User: A tryptophan sits on a helix of the abasic site processing protein, and this nanobody is modelled against the surface around it. How do they meet?

Target: MCGRYALTLAGKLDQISFPEESVQLELELPWECYNIAPTVQAPILDHDRTLKLSRWGLIPHWAKEPLKRPLFNARSETAASKNSFRTAYKEHRCAVPASGYFEWFQPPEQDKQPHFVRPQVEDLFWFAGLACDWSAKGSEEAQSTFTILTRSSEGLPVAWLHDRSPIPLAWDDVKLWLDREIEVEDLESKHLFAAPYRVSTAVNSVRNDTPENIEPVE

Starting nanobody: QVQLQESGGGLVQPGGSLRLSCAASGRSFSTGAMSWFRQAPGKEREFVAVAPYGGGITFYADSVQGRFTVSRDDAKNTVYLQMNSLKPEDTAVYYCAIMVFDSSGKRKDYWGQGTQVTVSA

Co-folded model of the target and the binder:
């Protein structure tokens, strides 16, 4: 499961655009974090082409309060039918920018080792995600929340690292995804991954937010 | 009763070549991700190369890119690692690993016992 990622200034979020459409900036830039964890605010590109901060941990519109376990991933195999995700899947897709994500490899009889996975060519991944605007009881203001879709890593070059993978979108597919014109089954994502590399265990503490988190260790 | 057996290790001079093989038995692994890892003395086991199912994209660790080539023969249930331009820092025990997914999408990993590769002048 994708439970940690990074977004660095190399992604240049202020320069994203679509042909014939503008992106509305609703967050302060520059923005970066080398250790994004569930429940924090992080940038998303929402279905309406707004770039904004959103809570990583989707809160369904019917929930009276935030869930005890944040919904930071949704399995793409079932998200369209699951009570927590089906409305967002139909109506409220987002794309999540990331400079890369962390995943922990478990060798036999050894401690887990964190690895960082970068895009093969581009500066950013854009992960397929779902969003929901949620209001607390008695509040008139909605909070943007999101989850990252995952799929089986079977057949992907990252299959050795973990059995679940986020779903990177090629840039040409981002608009189609946001507009609900393409489905996960039709995405050609496998060429978007670079080879994972090992990083230090400094990233294991969510409080460590330094560039060292994404430096290779050899 | 599944077994993975590595072979082809040994002593080689810097700049030399070796070809490792890993034969799997007890079931077919034609749908598995076939991988190589290595572990030098006093170090953690590290990824070397992967040959995914279905002719997918092979990955290599940066330290071996351009020197090592992974391949597979699904009819023989075997994965290979061709190692060229060997360096002393390639000295390690090399492990074969096969990652297989069941119908529920849960991954199961099979590991070999390892074969020693020593690169020394």
């Amino acid at each position: 499961m994708c439970g940690r990622y990074a977004l660095t200034l190399a992604g240049k979020l202020d320069q994203i655009s679509f042909p014939e459409e503008s992106v509305q900036l609703e967050l302060e830039l520059p923005w970066e974090c080398y250790n994004i964890a569930p429940t924090v605010q992080a940038p998303i590109l929402d279905h309406d082409r707004t770039l904004k901060l959103s809570r990583w941990g989707l809160i369904p519109h019917w929930a009276k309060e935030p869930l005890k376990r944040p919904l930071f991933n949704a399995r793409s195999e079932t998200a369209a039918s699951k009570n927590s995700f089906r409305t967002a899947y139909k109506e409220h897709r987002c794309a999540v920018p990331a400079s890369g994500y962390f995943e922990w490899f478990q060798p036999p009889e050894q401690d887990k080792q964190p690895h960082f996975v970068r895009p093969q060519v581009e500066d950013l991944f854009w992960f397929a995600g779902l969003a929901c605007d949620w209001s607390a009881k008695g509040s008139e203001e909605a909070q943007s929340t999101f989850t990252i879709l995952t799929r089986s890593s079977e057949g992907l070059p990252v299959a050795w690292l973990h059995d679940r993978s986020p779903i990177p979108l090629a840039w040409d597919d981002v608009k189609l995804w946001l507009d609900r014109e393409i489905e996960v089954e039709d995405l050609e994502s496998k060429h978007l991954f670079a080879a994972p590399y090992r990083v230090s265990t400094a990233v294991n503490s969510v409080r460590n937010d330094t560039p060292e988190n994404i430096e290779p260790v050899e | 009763q599944v077994q993975l057996q590595e072979s082809g290790g040994g002593l080689v001079q810097p700049g030399g070549s070796l070809r490792l093989s890993c034969a799997a038995s007890g079931r077919s692994f034609s749908t598995g991700a076939m991988s190589w890892f290595r572990q030098a003395p006093g170090k953690e086991r590290e990824f070397v190369a992967v040959a995914p199912y279905g002719g997918g994209i092979t990955f290599y660790a940066d330290s071996v890119q351009g020197r090592f080539t992974v391949s597979r023969d699904d009819a023989k249930n075997t994965v290979y690692l061709q190692m060229n331009s060997l360096k002393p820092e390639d000295t390690a025990v090399y492990y074969c690993a096969i990652m297989v997914f069941d119908s529920s999408g849960k991954r199961k990993d099979y590991w070999g016992q390892g074969t020693q590769v020593t690169v020394s002048a």

Reply: That tryptophan, target W160, lies against binder F37, F47, V50 and M99, with F101 and R107 of CDR3 covering the neighboring surface. Numbering runs sequentially along each chain, without an antibody scheme. Nothing here is assayed: structures and binding effects alike are a model's predictions.

User: What do the binder mutations F101→R and G105→N do together?

Reply: Predicted affinity falls sharply, and no reliable complex emerges. Both sit in CDR3: F101 rests on target S153, E154, A159 and D163, while G105 grazes target D163. Losing the aromatic ring may be costly, but the mutations cannot be separated.

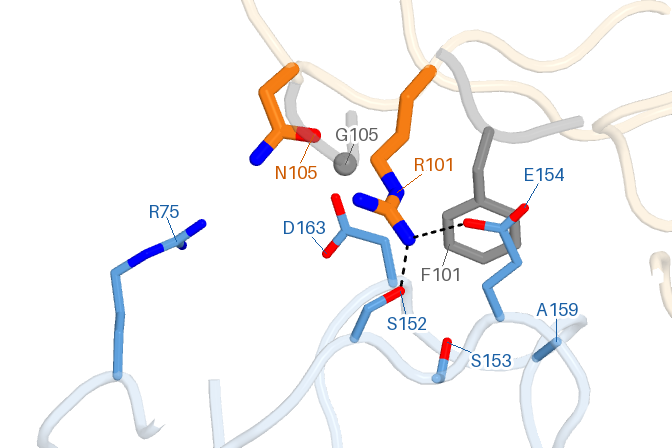
F101→R and G105→N near target R75, E154 and D163, with old side chains gray, new ones orange and target residues blue. These views use one predicted model apiece and draw its polar contacts as dashes; the discussion ignores those that don't recur across predictions.

User: And P52→D, in CDR2?

Reply: The calculation strongly disfavors it. The proline lightly brushes target G155, L156 and P157, whereas the mutant has no dependable placement. A carboxylate probably suits this uncharged stretch poorly.

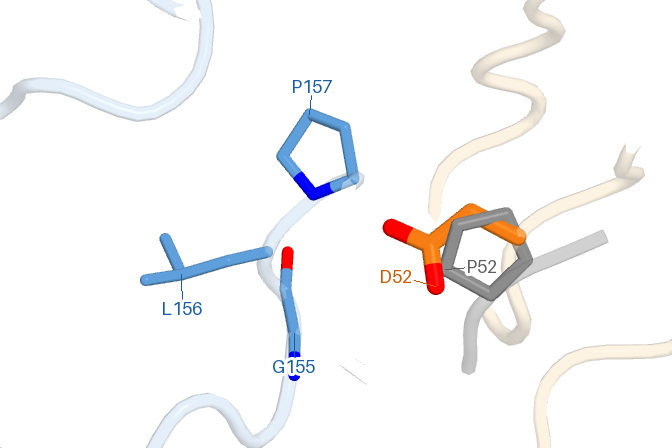
P52→D beside target G155, L156 and P157.

User: What about S35→K with F59→L?

Reply: This mutant is far inferior by the score, and its binding geometry is uncertain. S35 in CDR1 just reaches target W160, and F59 in CDR2 covers target P157 and F193 through P196. Lysine might crowd the tryptophan, though that is not isolated.

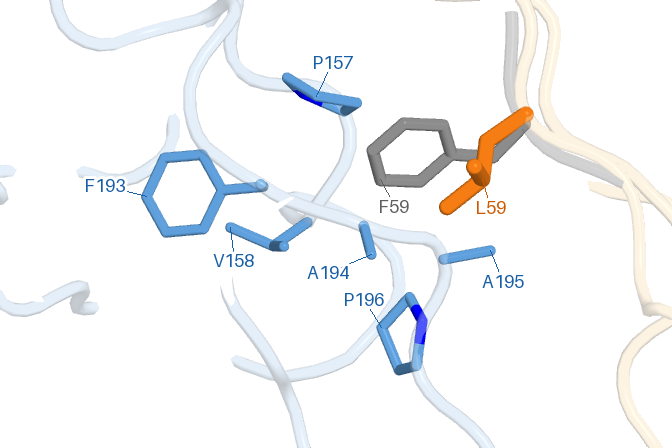
F59→L overlaid on the earlier pose, near target P157 and F193 through P196.

User: P52→Y plus M99→N?

Reply: Predicted affinity falls steeply, with no trustworthy pose. Asparagine replaces a CDR3 methionine lying against target W160, and tyrosine adds bulk near target G155. Either could disturb the fit.

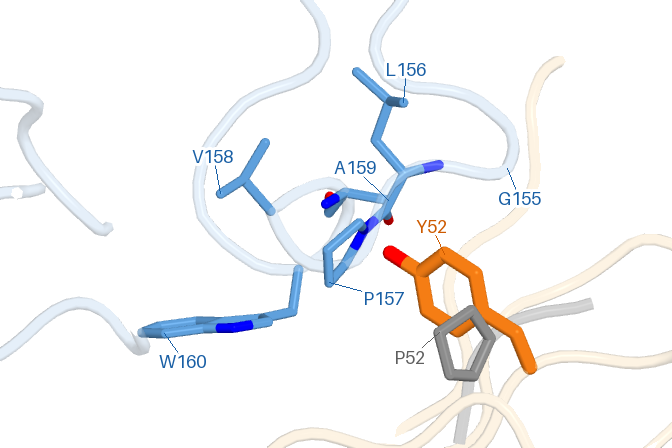
P52→Y overlaid on the earlier pose, near target G155 through W160.

User: How does R107→K fare?

Reply: It is disfavored by the calculation. Arginine hydrogen-bonds to the backbone of target A159 and W160 and leans on target H162 and D163. Lysine keeps only nonbonded contact with A159 and H162. Although binder K43 gains a salt bridge to target E218, positive charge seems no substitute for arginine's branched hydrogen-bonding group.

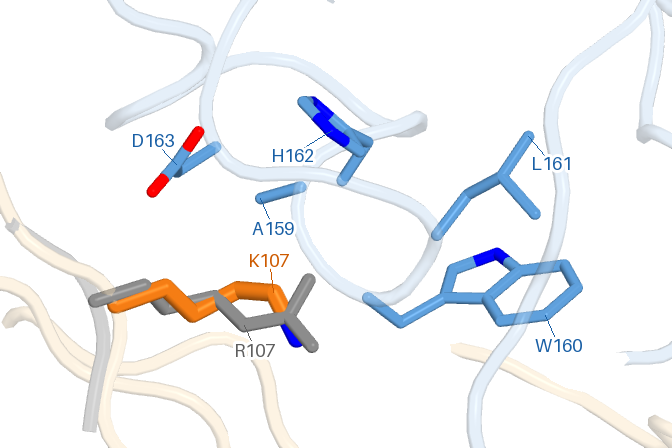
R107→K beside target A159 through D163.

User: And F101→Y?

Reply: Predicted affinity falls. Tyrosine hydrogen-bonds to target S153 and the E154 backbone but leaves target A159, and among other shifts, binder R107 loses its bond to target W160. The new polar contacts apparently do not repay those losses.

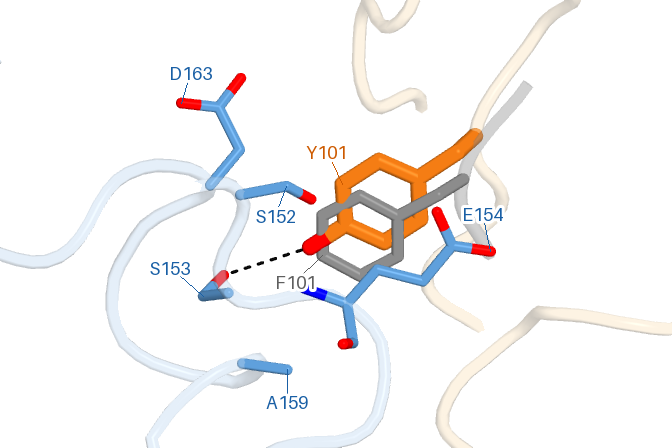
F101→Y among target S153, E154, A159 and D163.

User: What happens with F59→R?

Reply: It is heavily disfavored, and the model cannot place it reliably. A long, charged side chain probably matches the largely nonpolar patch around target P157 and A195 badly.

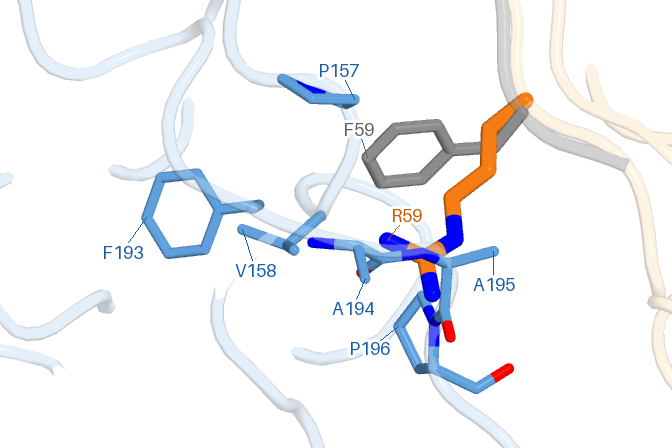
F59→R overlaid on the earlier pose, facing target P157 and A195.

User: And V50→I together with F59→R?

Reply: Again the mutant is far inferior by the score, with no settled arrangement. Enlarging V50, a CDR2 contact of target W160, does not rescue the arginine. Isoleucine's own effect remains unknown.

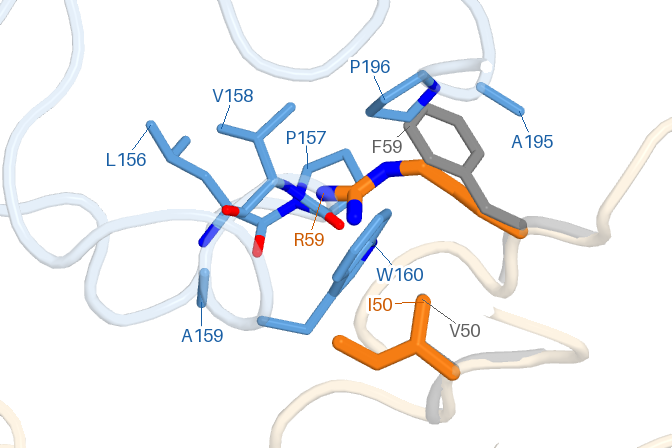
V50→I and F59→R overlaid on the earlier pose, near target P157, W160 and A195.

User: P52→M with F101→M?

Reply: Modelled affinity falls a long way, leaving no credible complex. Flexible chains replace a rigid proline near target G155 and a flat ring against target E154, so lost shape may matter even when nonpolar character stays.

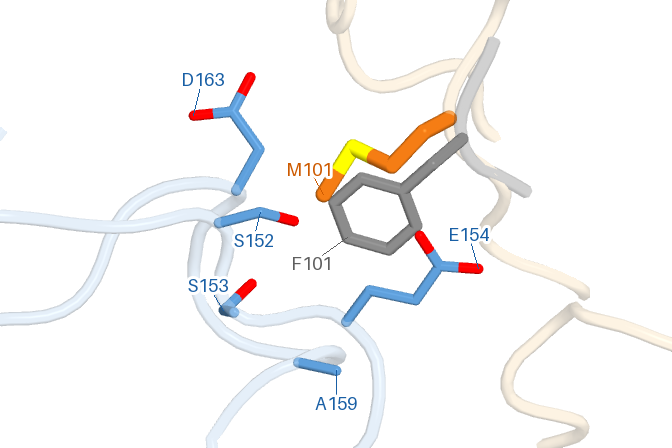
F101→M near target S153, E154 and D163.

User: S35→A with F101→R?

Reply: The calculation strongly disfavors the pair and finds no clear docking. Both mutants carrying R101 fare badly, hinting that nearby target acids E154 and D163 do not make arginine a replacement for the ring. Neither isolates it, however.

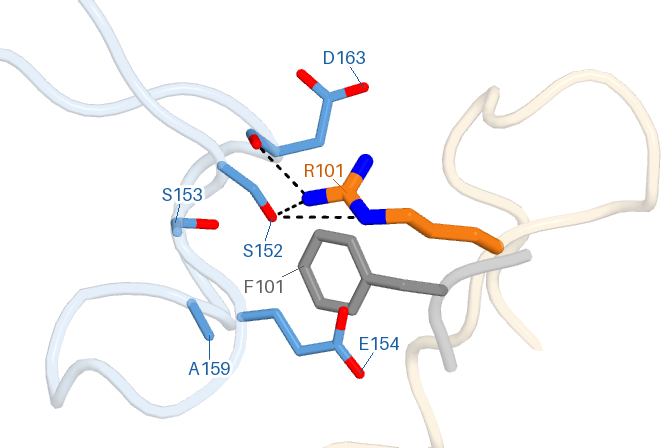
F101→R near target E154, A159 and D163.

User: What does F59→N do?

Reply: Predicted affinity is about unchanged, so the starting design remains the incumbent. Asparagine still meets target P157 and A195 while giving up the rest of that patch, suggesting that the large ring is dispensable.

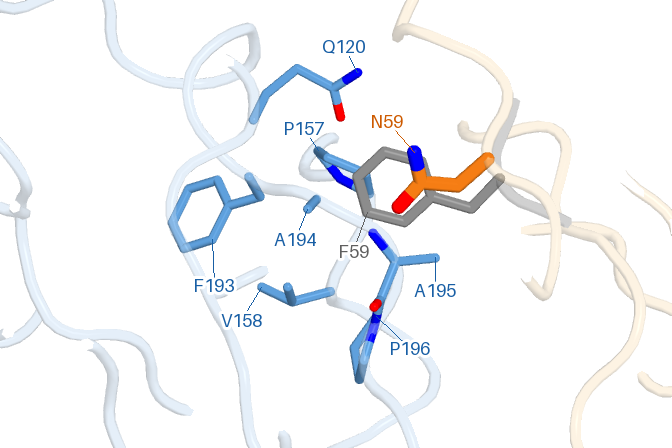
F59→N facing target P157 and F193 through P196.

User: And R107→T?

Reply: It is far inferior by the score, and its position on the target is unresolved. Threonine is presumably too short to reach the backbone of target A159 and W160.

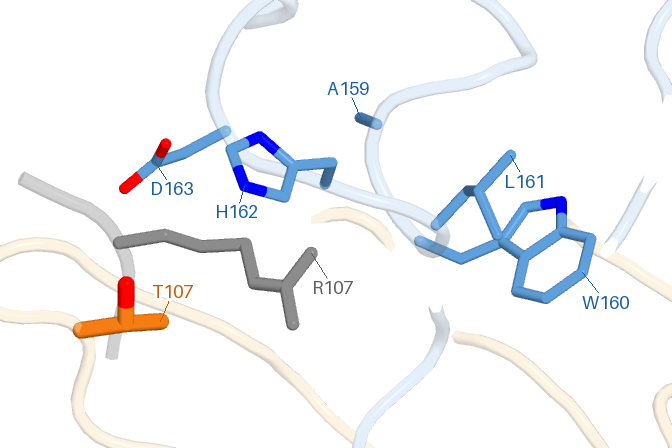
R107→T overlaid on the earlier pose, beside target A159 through D163.

User: How about M99→Y?

Reply: Computed affinity falls. Tyrosine lies against target W160 just as methionine does, so the contacts do not explain the difference.

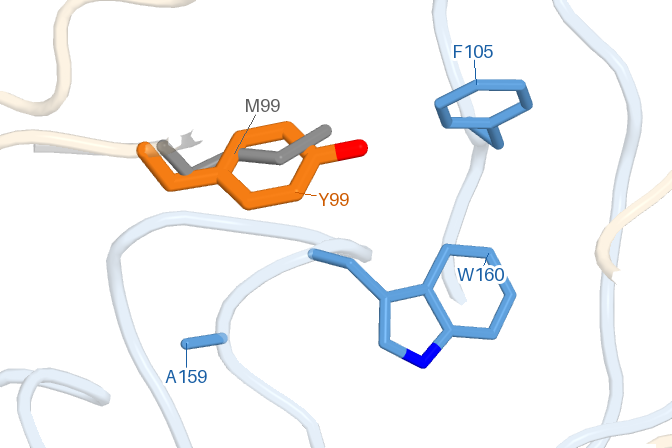
M99→Y near target F105, A159 and W160.

User: F59→E plus G105→R?

Reply: This mutant is strongly disfavored and has no convincing bound structure. Glutamate brings charge to the nonpolar patch at target P157, and arginine adds bulk near target D163. Either may be responsible.

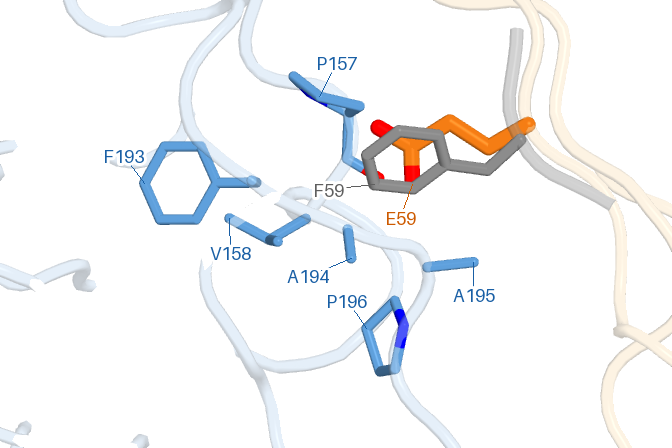
F59→E overlaid on the earlier pose, facing target P157 and A195.

User: T31→H plus F59→V?

Reply: Predicted affinity rises, and this mutant becomes the incumbent. In CDR1, H31 grazes target E154, where threonine has no steady contact. V59 keeps target P157 and A195, while binder V50 gains target P157 and binder P52 settles against target G155 and L156. A compact valine may let CDR2 sit closer, but neither mutation can take sole credit.

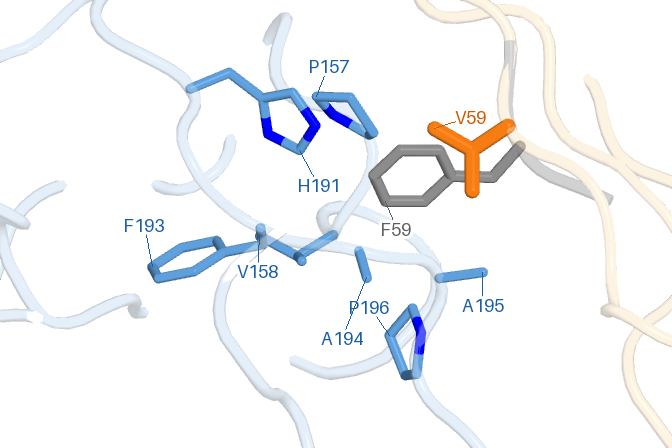
F59→V near target P157, H191 and A195.

User: From that incumbent, what about Y53→S?

Reply: It is superior by the score and is carried forward too. This CDR2 tyrosine presses on target E154 and G155, which serine only skims. Less bulk may ease the loop's fit, although the contacts alone do not account for the gain.

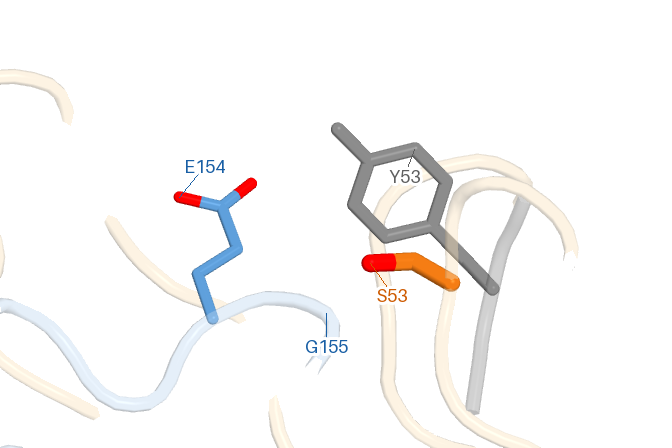
Y53→S beside target E154 and G155.

User: P52→G with R107→Y?

Reply: Predicted affinity falls greatly, and no pose is dependable. Glycine removes the ring resting on target G155 and L156, and tyrosine probably cannot reproduce arginine's bonds to the target backbone. Their shares of the loss are unknown.

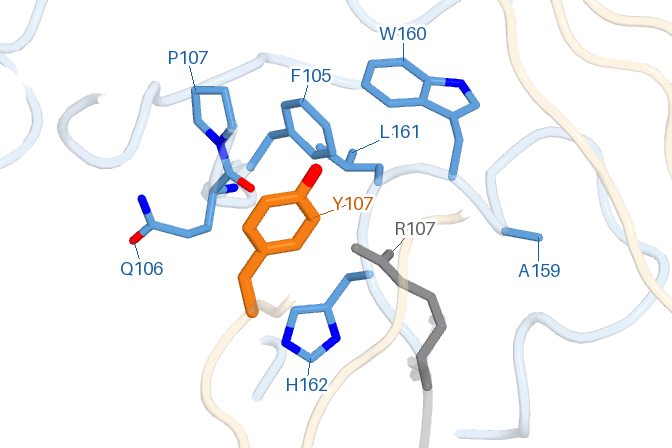
R107→Y overlaid on the earlier pose, near target F105, W160 and H162.

User: S53→M with G105→T?

Reply: The calculation disfavors this by a wide margin. T105 hydrogen-bonds to target R75 and R164 and touches target S152, but M53 makes no lasting contact and binder P52 loses target L156. Altered loop shapes may outweigh the added bonds.

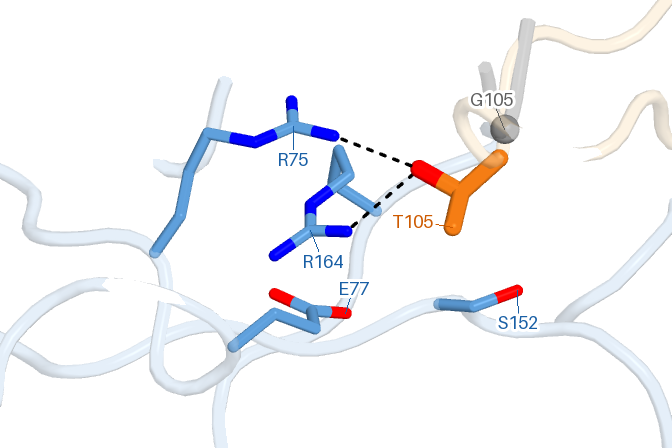
G105→T among target R75, S152 and R164.

User: Which design is best overall?

Reply: The incumbent carrying T31→H, Y53→S and F59→V is far superior to the start by the score, and its interface is confidently predicted.

Final nanobody: QVQLQESGGGLVQPGGSLRLSCAASGRSFSHGAMSWFRQAPGKEREFVAVAPSGGGITVYADSVQGRFTVSRDDAKNTVYLQMNSLKPEDTAVYYCAIMVFDSSGKRKDYWGQGTQVTVSA

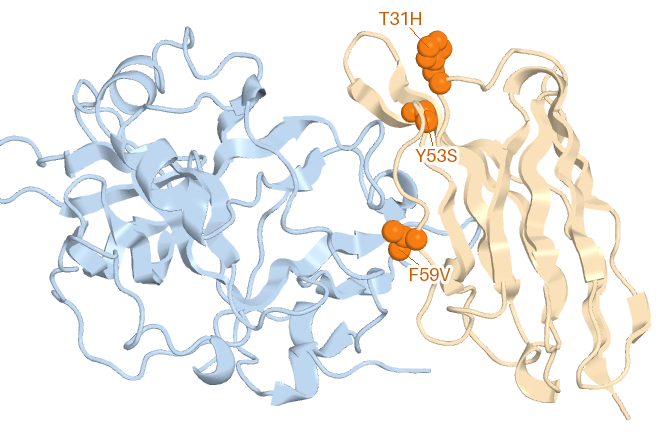
The final complex, with the target pale blue, the binder pale orange and side chains that differ from the start as orange spheres.

User: So what does this target want from a binder?

Reply: The predictions favor a nonpolar cradle for target W160, built from binder F37, F47, V50 and M99. They favor arginine at binder position 107, bonding to the backbone of target A159 and W160, and phenylalanine at 101. The framework also contributes contacts that no mutant probes: binder Q39 and E44 hydrogen-bond to target Q110 and Q113, and binder W111 rests on target F105 and P108.

In CDR2, the calculation prefers proline at 52, a small serine at 53 and a compact, uncharged residue at 59, where valine is favored alongside histidine at 31. It disfavors aspartate at 52, arginine at 59, tyrosine at 99 or 101, and replacing R107, even with lysine. Extra hydrogen bonds are not enough to raise predicted affinity in the mutants that lose existing contacts while gaining them.